Mutating a minibinder against a putative Paracoccaceae acyltransferase

Target sequence: MSDPDLHVVEQIDGAKGRYTIRTGEGAAEMTFSIASPVLRIVDHTQVPRSLQGRGVGRALFRHLVTQARAEGFRVVPLCPFVSAQLSRHIEDADLFQI

Starting binder, 72 residues: SNFIKMFLKAFKDPVKQVAKEDFPVEDLERMYEWFQLAYKKYKEEGLLSEEDIKEFEELLERFKKILEEKRN

Modelled complex:
């Protein structure tokens, strides 16, 4: 299900980065640390109440997976949302590192 | 050990988030099990200094206490 308001913007500053979805009702974000060129630690996902129920968190997760496959990095899933998505999406398990 | 330091720094965020937000208990249980597996693995691989072990165990204990409070 696509929603034109679910456009993801990536920002990287040094070893820190974020994926953001901005709408007229607020912004959601997922933050990560770049531990190496092939490893990112995802530590926080925030979806404000105004954006809940619109698939915004799932869109952030899908973007993370897409970028990991395209850029060849794996993910350490430290935030509760990403951890929960992994348990529900076994097809993406190869991207996640303990 | 740069990875372990980044991991432990990042681990503080999920501990804060689960204390403040309402997540299904079963998701937190799986997450706690995952953190315990990570601890065992990194310790067995010799990646954790004595200071890292102390910090990791403190974060695990804080997460466990939050999980126990949500089970009640």
């Amino acid at each position: 299900m696509s929603d034109p308001d679910l456009h993801v913007v990536e920002q990287i500053d040094g070893a820190k980065g974020r994926y953001t979805i901005r709408t007229g009702e607020g912004a959601a974000e997922m933050t990560f640390s770049i531990a190496s060129p092939v490893l990112r630690i995802v530590d926080h996902t925030q979806v404000p109440r105004s954006l809940q129920g619109r698939g915004v968190g799932r869109a952030l997760f899908r973007h993370l997976v897409t970028q990991a496959r395209a850029e060849g990095f794996r993910v350490v899933p430290l935030c509760p949302f990403v951890s929960a998505q992994l348990s529900r999406h076994i097809e993406d398990a190869d991207l996640f590192q303990i | 050990s740069n990875f372990i330091k980044m991991f432990l720094k990042a681990f503080k965020d999920p501990v804060k988030q689960v204390a403040k937000e309402d997540f299904p208990v079963e998701d937190l249980e799986r997450m706690y099990e995952w953190f315990q597996l990570a601890y065992k693995k990194y310790k067995e691989e010799g990646l954790l200094s004595e200071e890292d072990i102390k910090e990791f165990e403190e974060l695990l204990e804080r997460f466990k206490k939050i999980l126990e409070e949500k089970r009640n």

The target was a putative acyltransferase with an acyl-CoA N-acyltransferase domain, and its sequence here may cover just one domain. Binder helix 1 lay against target strands carrying Ser33, Ala35, Leu39, Ile41, Asp43 and Val76. Helix 2 covered the target's Pro77–Arg88 stretch and terminal Ile98, and both helices met target Leu78 and Pro80. All structures and outcomes below were computed, not measured. Every mutation was made in the binder, starting from the best design so far, the current lead.

Round 1. With Lys65→Asn in helix 3, the starting design was roughly matched as a predicted binder. Neither side chain made a lasting contact with the target, which probably explains the indifference. Lys65 stayed.

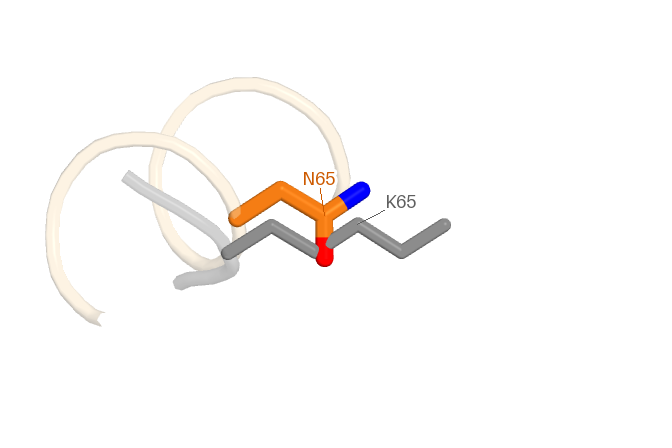
Lys65→Asn, with the old side chain gray and the new one orange; target residues, blue in close-ups, are too distant to appear here. In every panel, a dashed line is a polar contact in that particular model; the text follows the consensus of the predictions, so the two can differ.

Round 2. Asp13→Pro, Leu37→Met and Tyr42→Ile together came out far behind the current lead in the prediction. Binder Asp13 had sat near target Asp43, while Tyr42 rested on target Ile98 and Leu37 grazed it. The variant could not be placed reliably. Proline may have disrupted helix 1, but the three effects could not be separated.

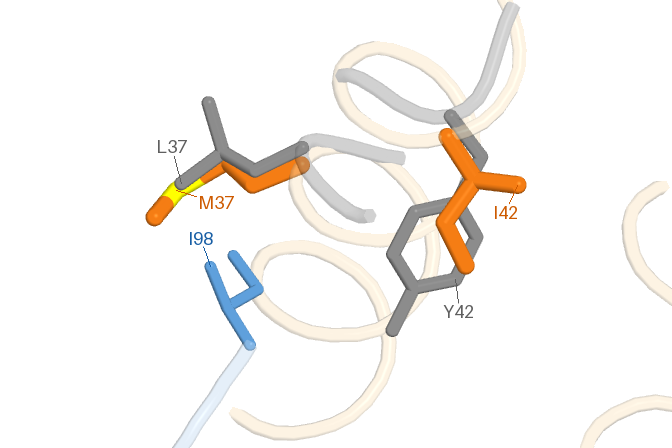
Tyr42→Ile and Leu37→Met beside target Ile98, with the variant laid onto the earlier pose.

Round 3. Introducing Phe3→Arg, Met31→Ser and Leu37→Phe gave much looser predicted binding, with no dependable bound model. Binder Phe3 had covered target Leu39, Ile41 and Val76, and Met31 had lain against target Cys79, Pro80 and Ser83. A charge on the first patch and a short side chain on the second plausibly cost hydrophobic packing.

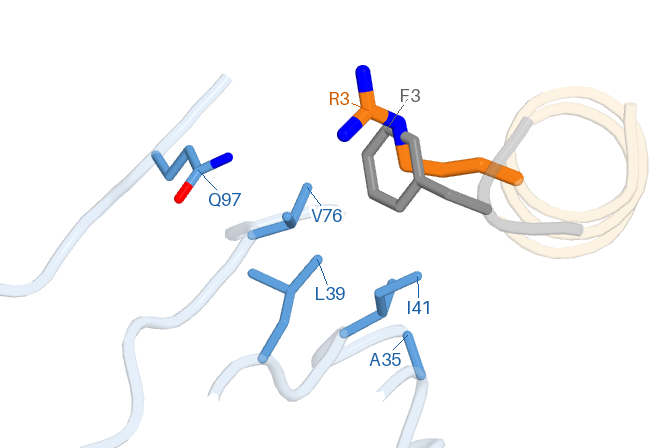
Phe3→Arg with target Leu39, Ile41 and Val76.

Round 4. Pro14→Ala in helix 1 left the current lead the better predicted binder by far. The proline had rested on target Leu78, and without it the binding mode became uncertain. Alanine usually suits helices better, so the ring's shape, or the backbone geometry it imposes, probably mattered.

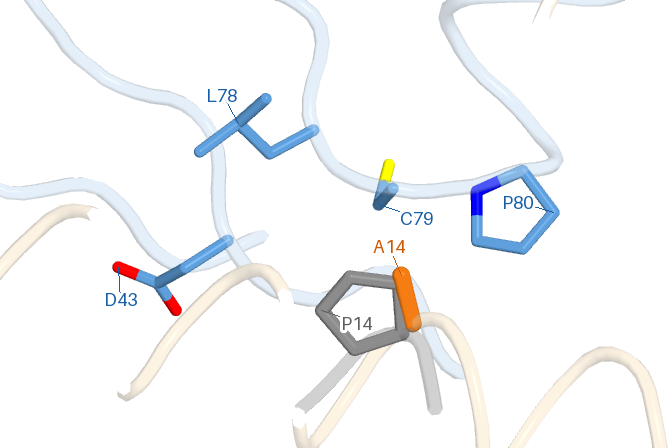
Pro14→Ala with target Asp43, Leu78, Cys79 and Pro80.

Round 5. Phe7→Tyr in helix 1 was predicted to finish far ahead of the current lead, and was carried forward. Both rings lay against target Val76 and Leu78. Tyrosine preserved that aromatic packing while adding a hydroxyl, but no new hydrogen bond to the target appeared, so the contacts did not explain the gain.

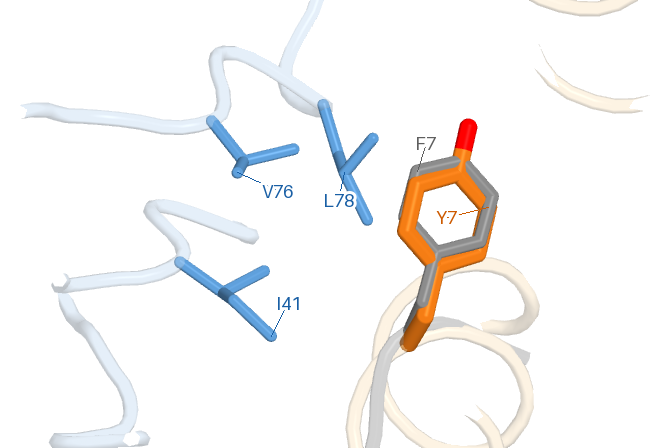
Phe7→Tyr with target Ile41, Val76 and Leu78.

Round 6. Met6→Ile in helix 1 loosened the modelled binding. The side chain kept target Ala35 and traded Ile34 for Ile41, while binder Phe3 lost target Val76. Flexible methionine may follow this strand surface better than a β-branched residue.

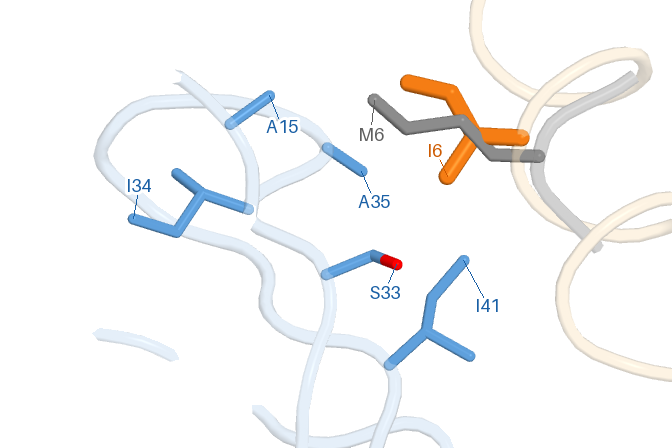
Met6→Ile with target Ser33, Ile34, Ala35 and Ile41.

Round 7. After Phe23→Met, in the loop between helices 1 and 2, the current lead remained much the better predicted binder. Both residues touched target Pro80, so the contacts alone gave no explanation. Aromatic faces often stack well on proline, which methionine may have failed to reproduce.

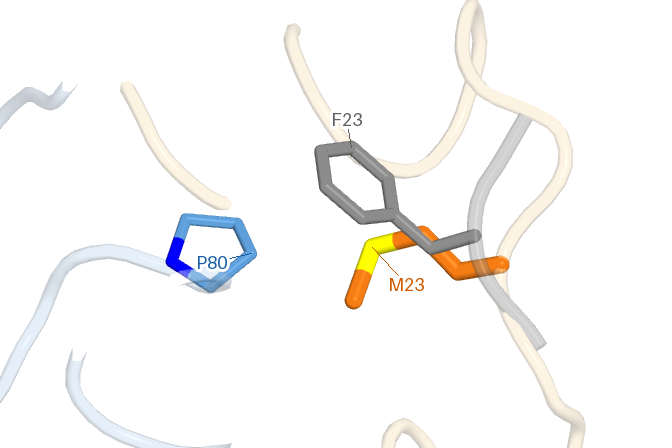
Phe23→Met beside target Pro80.

Round 8. Ala10→Glu, Phe35→Tyr and Leu37→Ile were computed to fall far behind the current lead. Binder Ala10 had simply abutted target Asp43, whereas Glu10 formed a salt bridge with target Lys16 and a hydrogen bond to Ser33. Binder Tyr35 bonded to the target's Leu78 backbone, and Ile37 settled against target Ile98. However, Glu10 also pressed a negative charge against Asp43, which may have outweighed these additions.

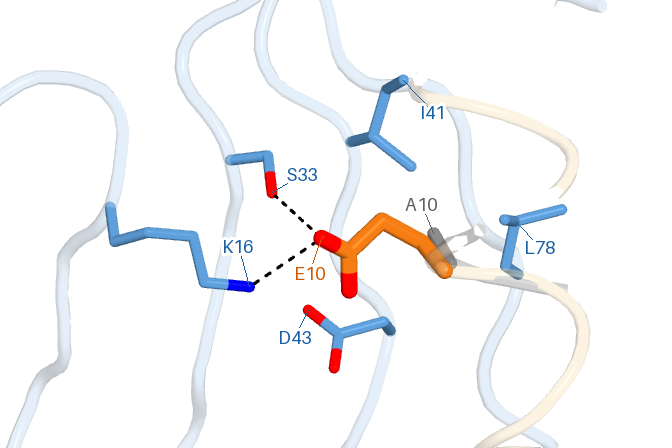
Ala10→Glu with target Lys16, Ser33, Ile41 and Asp43.

Round 9. Introducing Phe3→Lys, Ala10→Ile and Leu37→Thr weakened predicted binding sharply, and no trustworthy complex emerged. Losing the ring over target Leu39, Ile41 and Val76 could have hurt, as could crowding target Asp43. Binder Leu37 had only brushed the target, but no single mutation could be blamed.

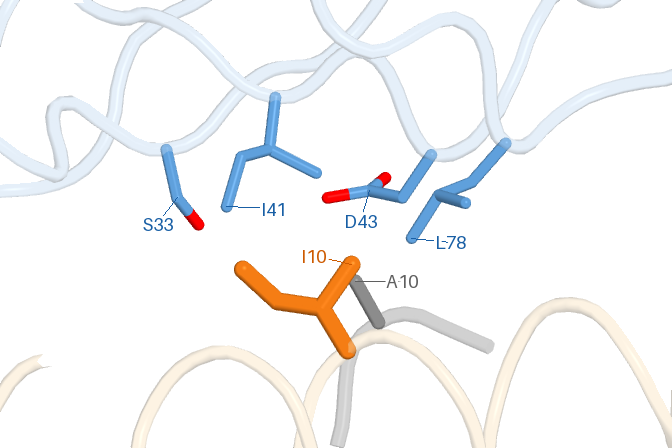
Ala10→Ile with target Ser33, Ile41, Asp43 and Leu78.

Round 10. Pro14→Gln left the current lead far superior as a predicted binder. Glutamine reached beyond target Leu78 to Cys79 and Pro80, and binder Gln17 gained a hydrogen bond to target His44, but binder Ala10 came away from target Asp43. As with alanine, removing proline may have changed how helix 1 sat.

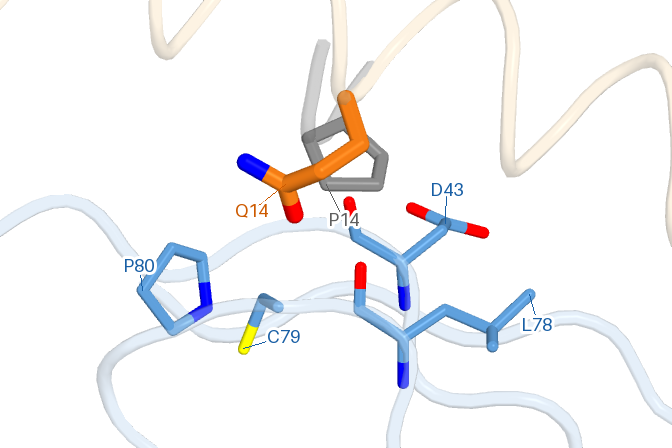
Pro14→Gln with target Asp43, Leu78, Cys79 and Pro80.

Round 11. Tyr7→Ser, Pro14→Tyr and Arg30→Gln trailed the current lead by a wide predicted margin, with no reliable placement. The set replaced two residues resting on target Leu78, plus a helix 2 arginine hydrogen-bonded to target Ser87. Earlier rounds made the proline a suspect, though the other changes could have contributed.

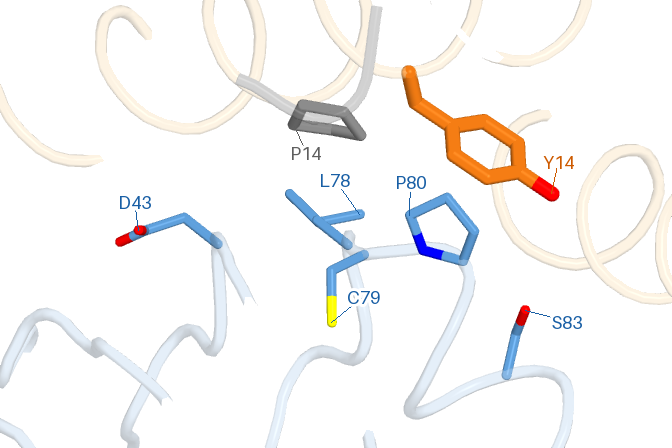
Pro14→Tyr with target Asp43, Leu78, Pro80 and Ser83.

Round 12. Ala10→Val alone gave far looser predicted binding and no convincing bound arrangement. Alanine's methyl had fitted against target Asp43. The likely reading is that there was little spare room, consistent with the sets containing glutamate and isoleucine here.

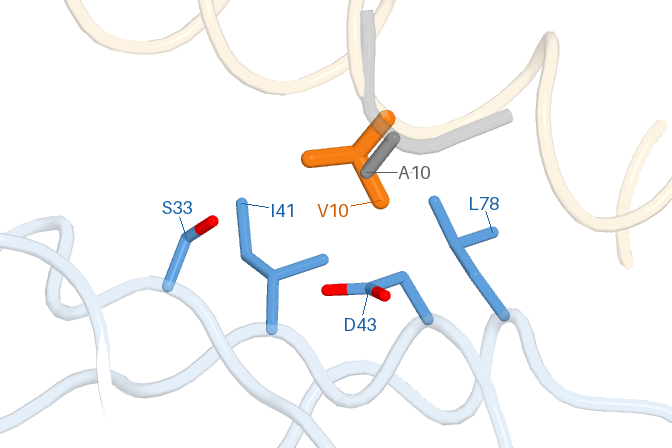
Ala10→Val with target Ser33, Ile41, Asp43 and Leu78.

Round 13. Against Met6→Tyr, the current lead was easily the better predicted binder. Methionine had lain along target Ile34 and Ala35, while the variant's position was unresolved. Together with isoleucine, this suggested a preference for a slim, flexible side chain.

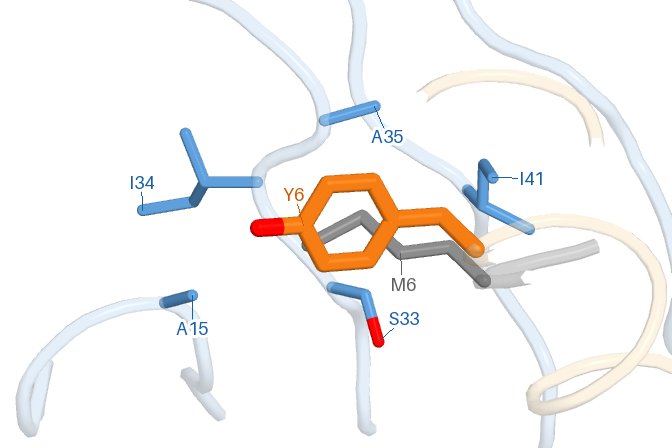
Met6→Tyr with target Ser33, Ile34, Ala35 and Ile41.

Round 14. Phe35→Tyr alone, in helix 2, came out far ahead in the prediction and joined the current lead. The ring stayed on target Leu78 and gained a hydrogen bond to its backbone, probably more than repaying the lost contact between binder Met31 and target Ser83. Round 8 had started from the same lead, so its loss pointed to Ala10→Glu, Leu37→Ile or both.

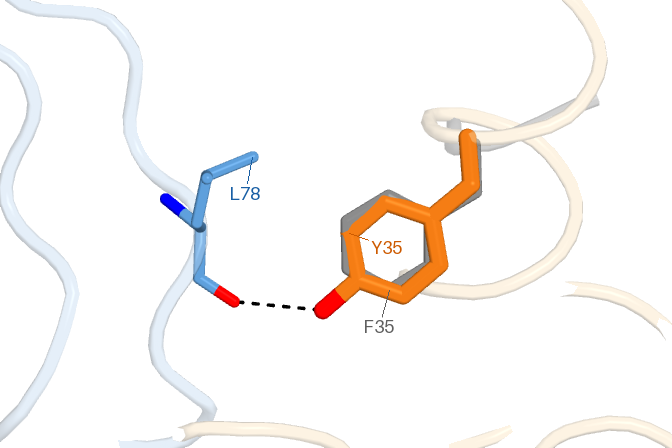
Phe35→Tyr beside target Leu78.

Round 15. Gln17→Ser in helix 1 gave looser computed binding. Glutamine had leaned on target His44 and hydrogen-bonded to the Thr45 backbone, whereas serine scarcely reached His44. It was presumably too short, and new contacts elsewhere with target His44 and Pro80 did not compensate.

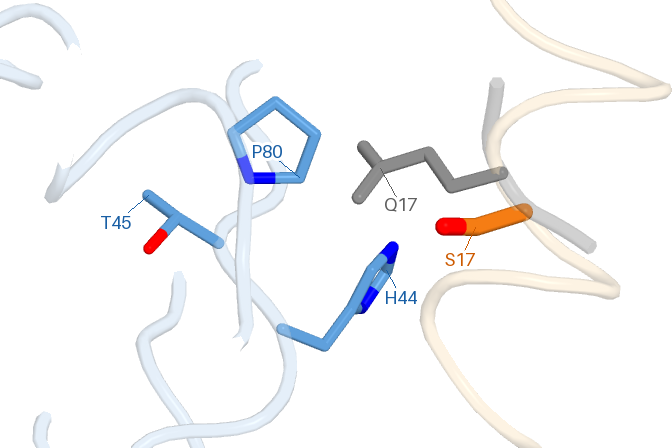
Gln17→Ser with target His44, Thr45 and Pro80.

Round 16. With Asp13→Ser, Met31→Gln and Trp34→Phe, the current lead was outperformed as a predicted binder, and all three were kept. In helix 1, Ser13 replaced a like-charge pairing with hydrogen bonds to target Asp43 and His44. In helix 2, Gln31 stayed against target Pro80 and added hydrogen bonds to target Ser83 and the backbone of Pro77 and Leu78. Binder Phe34 retained tryptophan's contacts with target Pro77, Gln97 and Ile98. Less repulsion and better polar pairing were plausible causes, but neither was isolated.

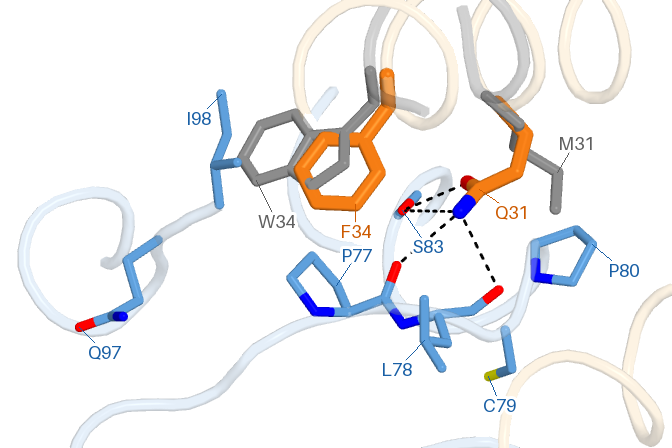
Met31→Gln and Trp34→Phe with target Pro77, Leu78, Pro80, Ser83, Gln97 and Ile98.

Round 17. Glu21→Gln, Asp27→Glu and Phe34→Ile came out about level with the current lead in the prediction and were not kept. Binder loop residue 21 lost its hydrogen bond to target Gln46, and Ile34 only skimmed the target. Binder Glu27 preserved the salt bridge to target Arg88 and added contact with Ala84, so gains and losses may have cancelled.

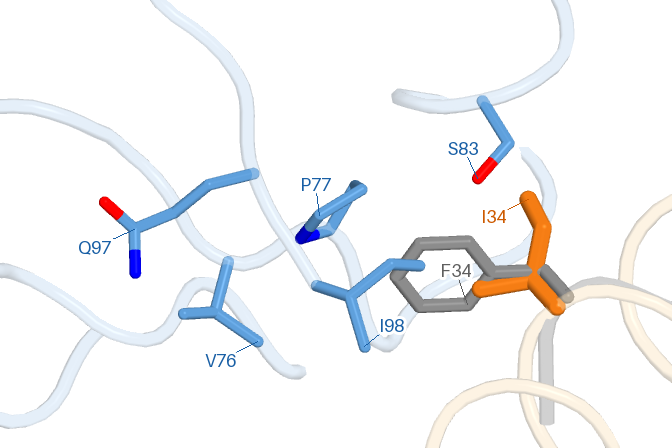
Phe34→Ile with target Pro77, Ser83, Gln97 and Ile98.

The best design overall came from round 16 and was predicted to bind far better than the start. It carried Phe7→Tyr, Asp13→Ser, Met31→Gln, Trp34→Phe and Phe35→Tyr.

Final sequence: SNFIKMYLKAFKSPVKQVAKEDFPVEDLERQYEFYQLAYKKYKEEGLLSEEDIKEFEELLERFKKILEEKRN

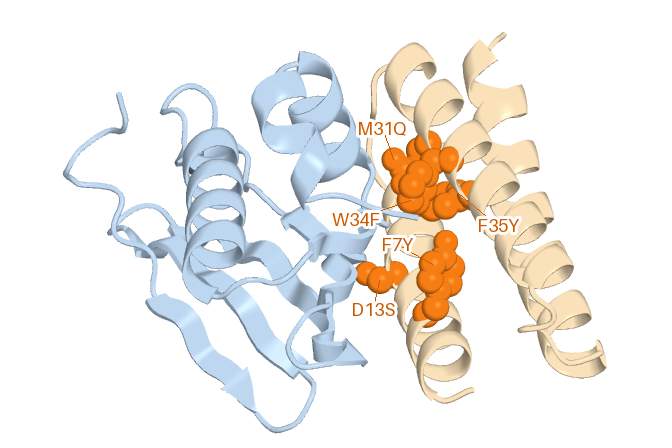
The final complex, with the target pale blue, the binder pale orange and the changed side chains as orange spheres.

For this target, the predictions favored rings around its Leu78 and Pro80: tyrosines at binder positions 7 and 35, proline at 14 and phenylalanine at 23. Along the target strands, they favored flexible methionine at binder position 6, small alanine at 10 and a glutamine at 17 long enough to reach the backbone. Binder Phe3 covered a hydrophobic patch, though it was never varied alone. Neutral hydrogen-bonding residues at 13 and 31 were favored as a set with phenylalanine at 34.

The predictions argued against replacing binder Pro14, enlarging Ala10, shortening Gln17 or putting a branched or aromatic residue at 6, and more tentatively against acids near target Asp43. Extra contacts alone were a poor guide, since several variants gained them and still lost predicted binding.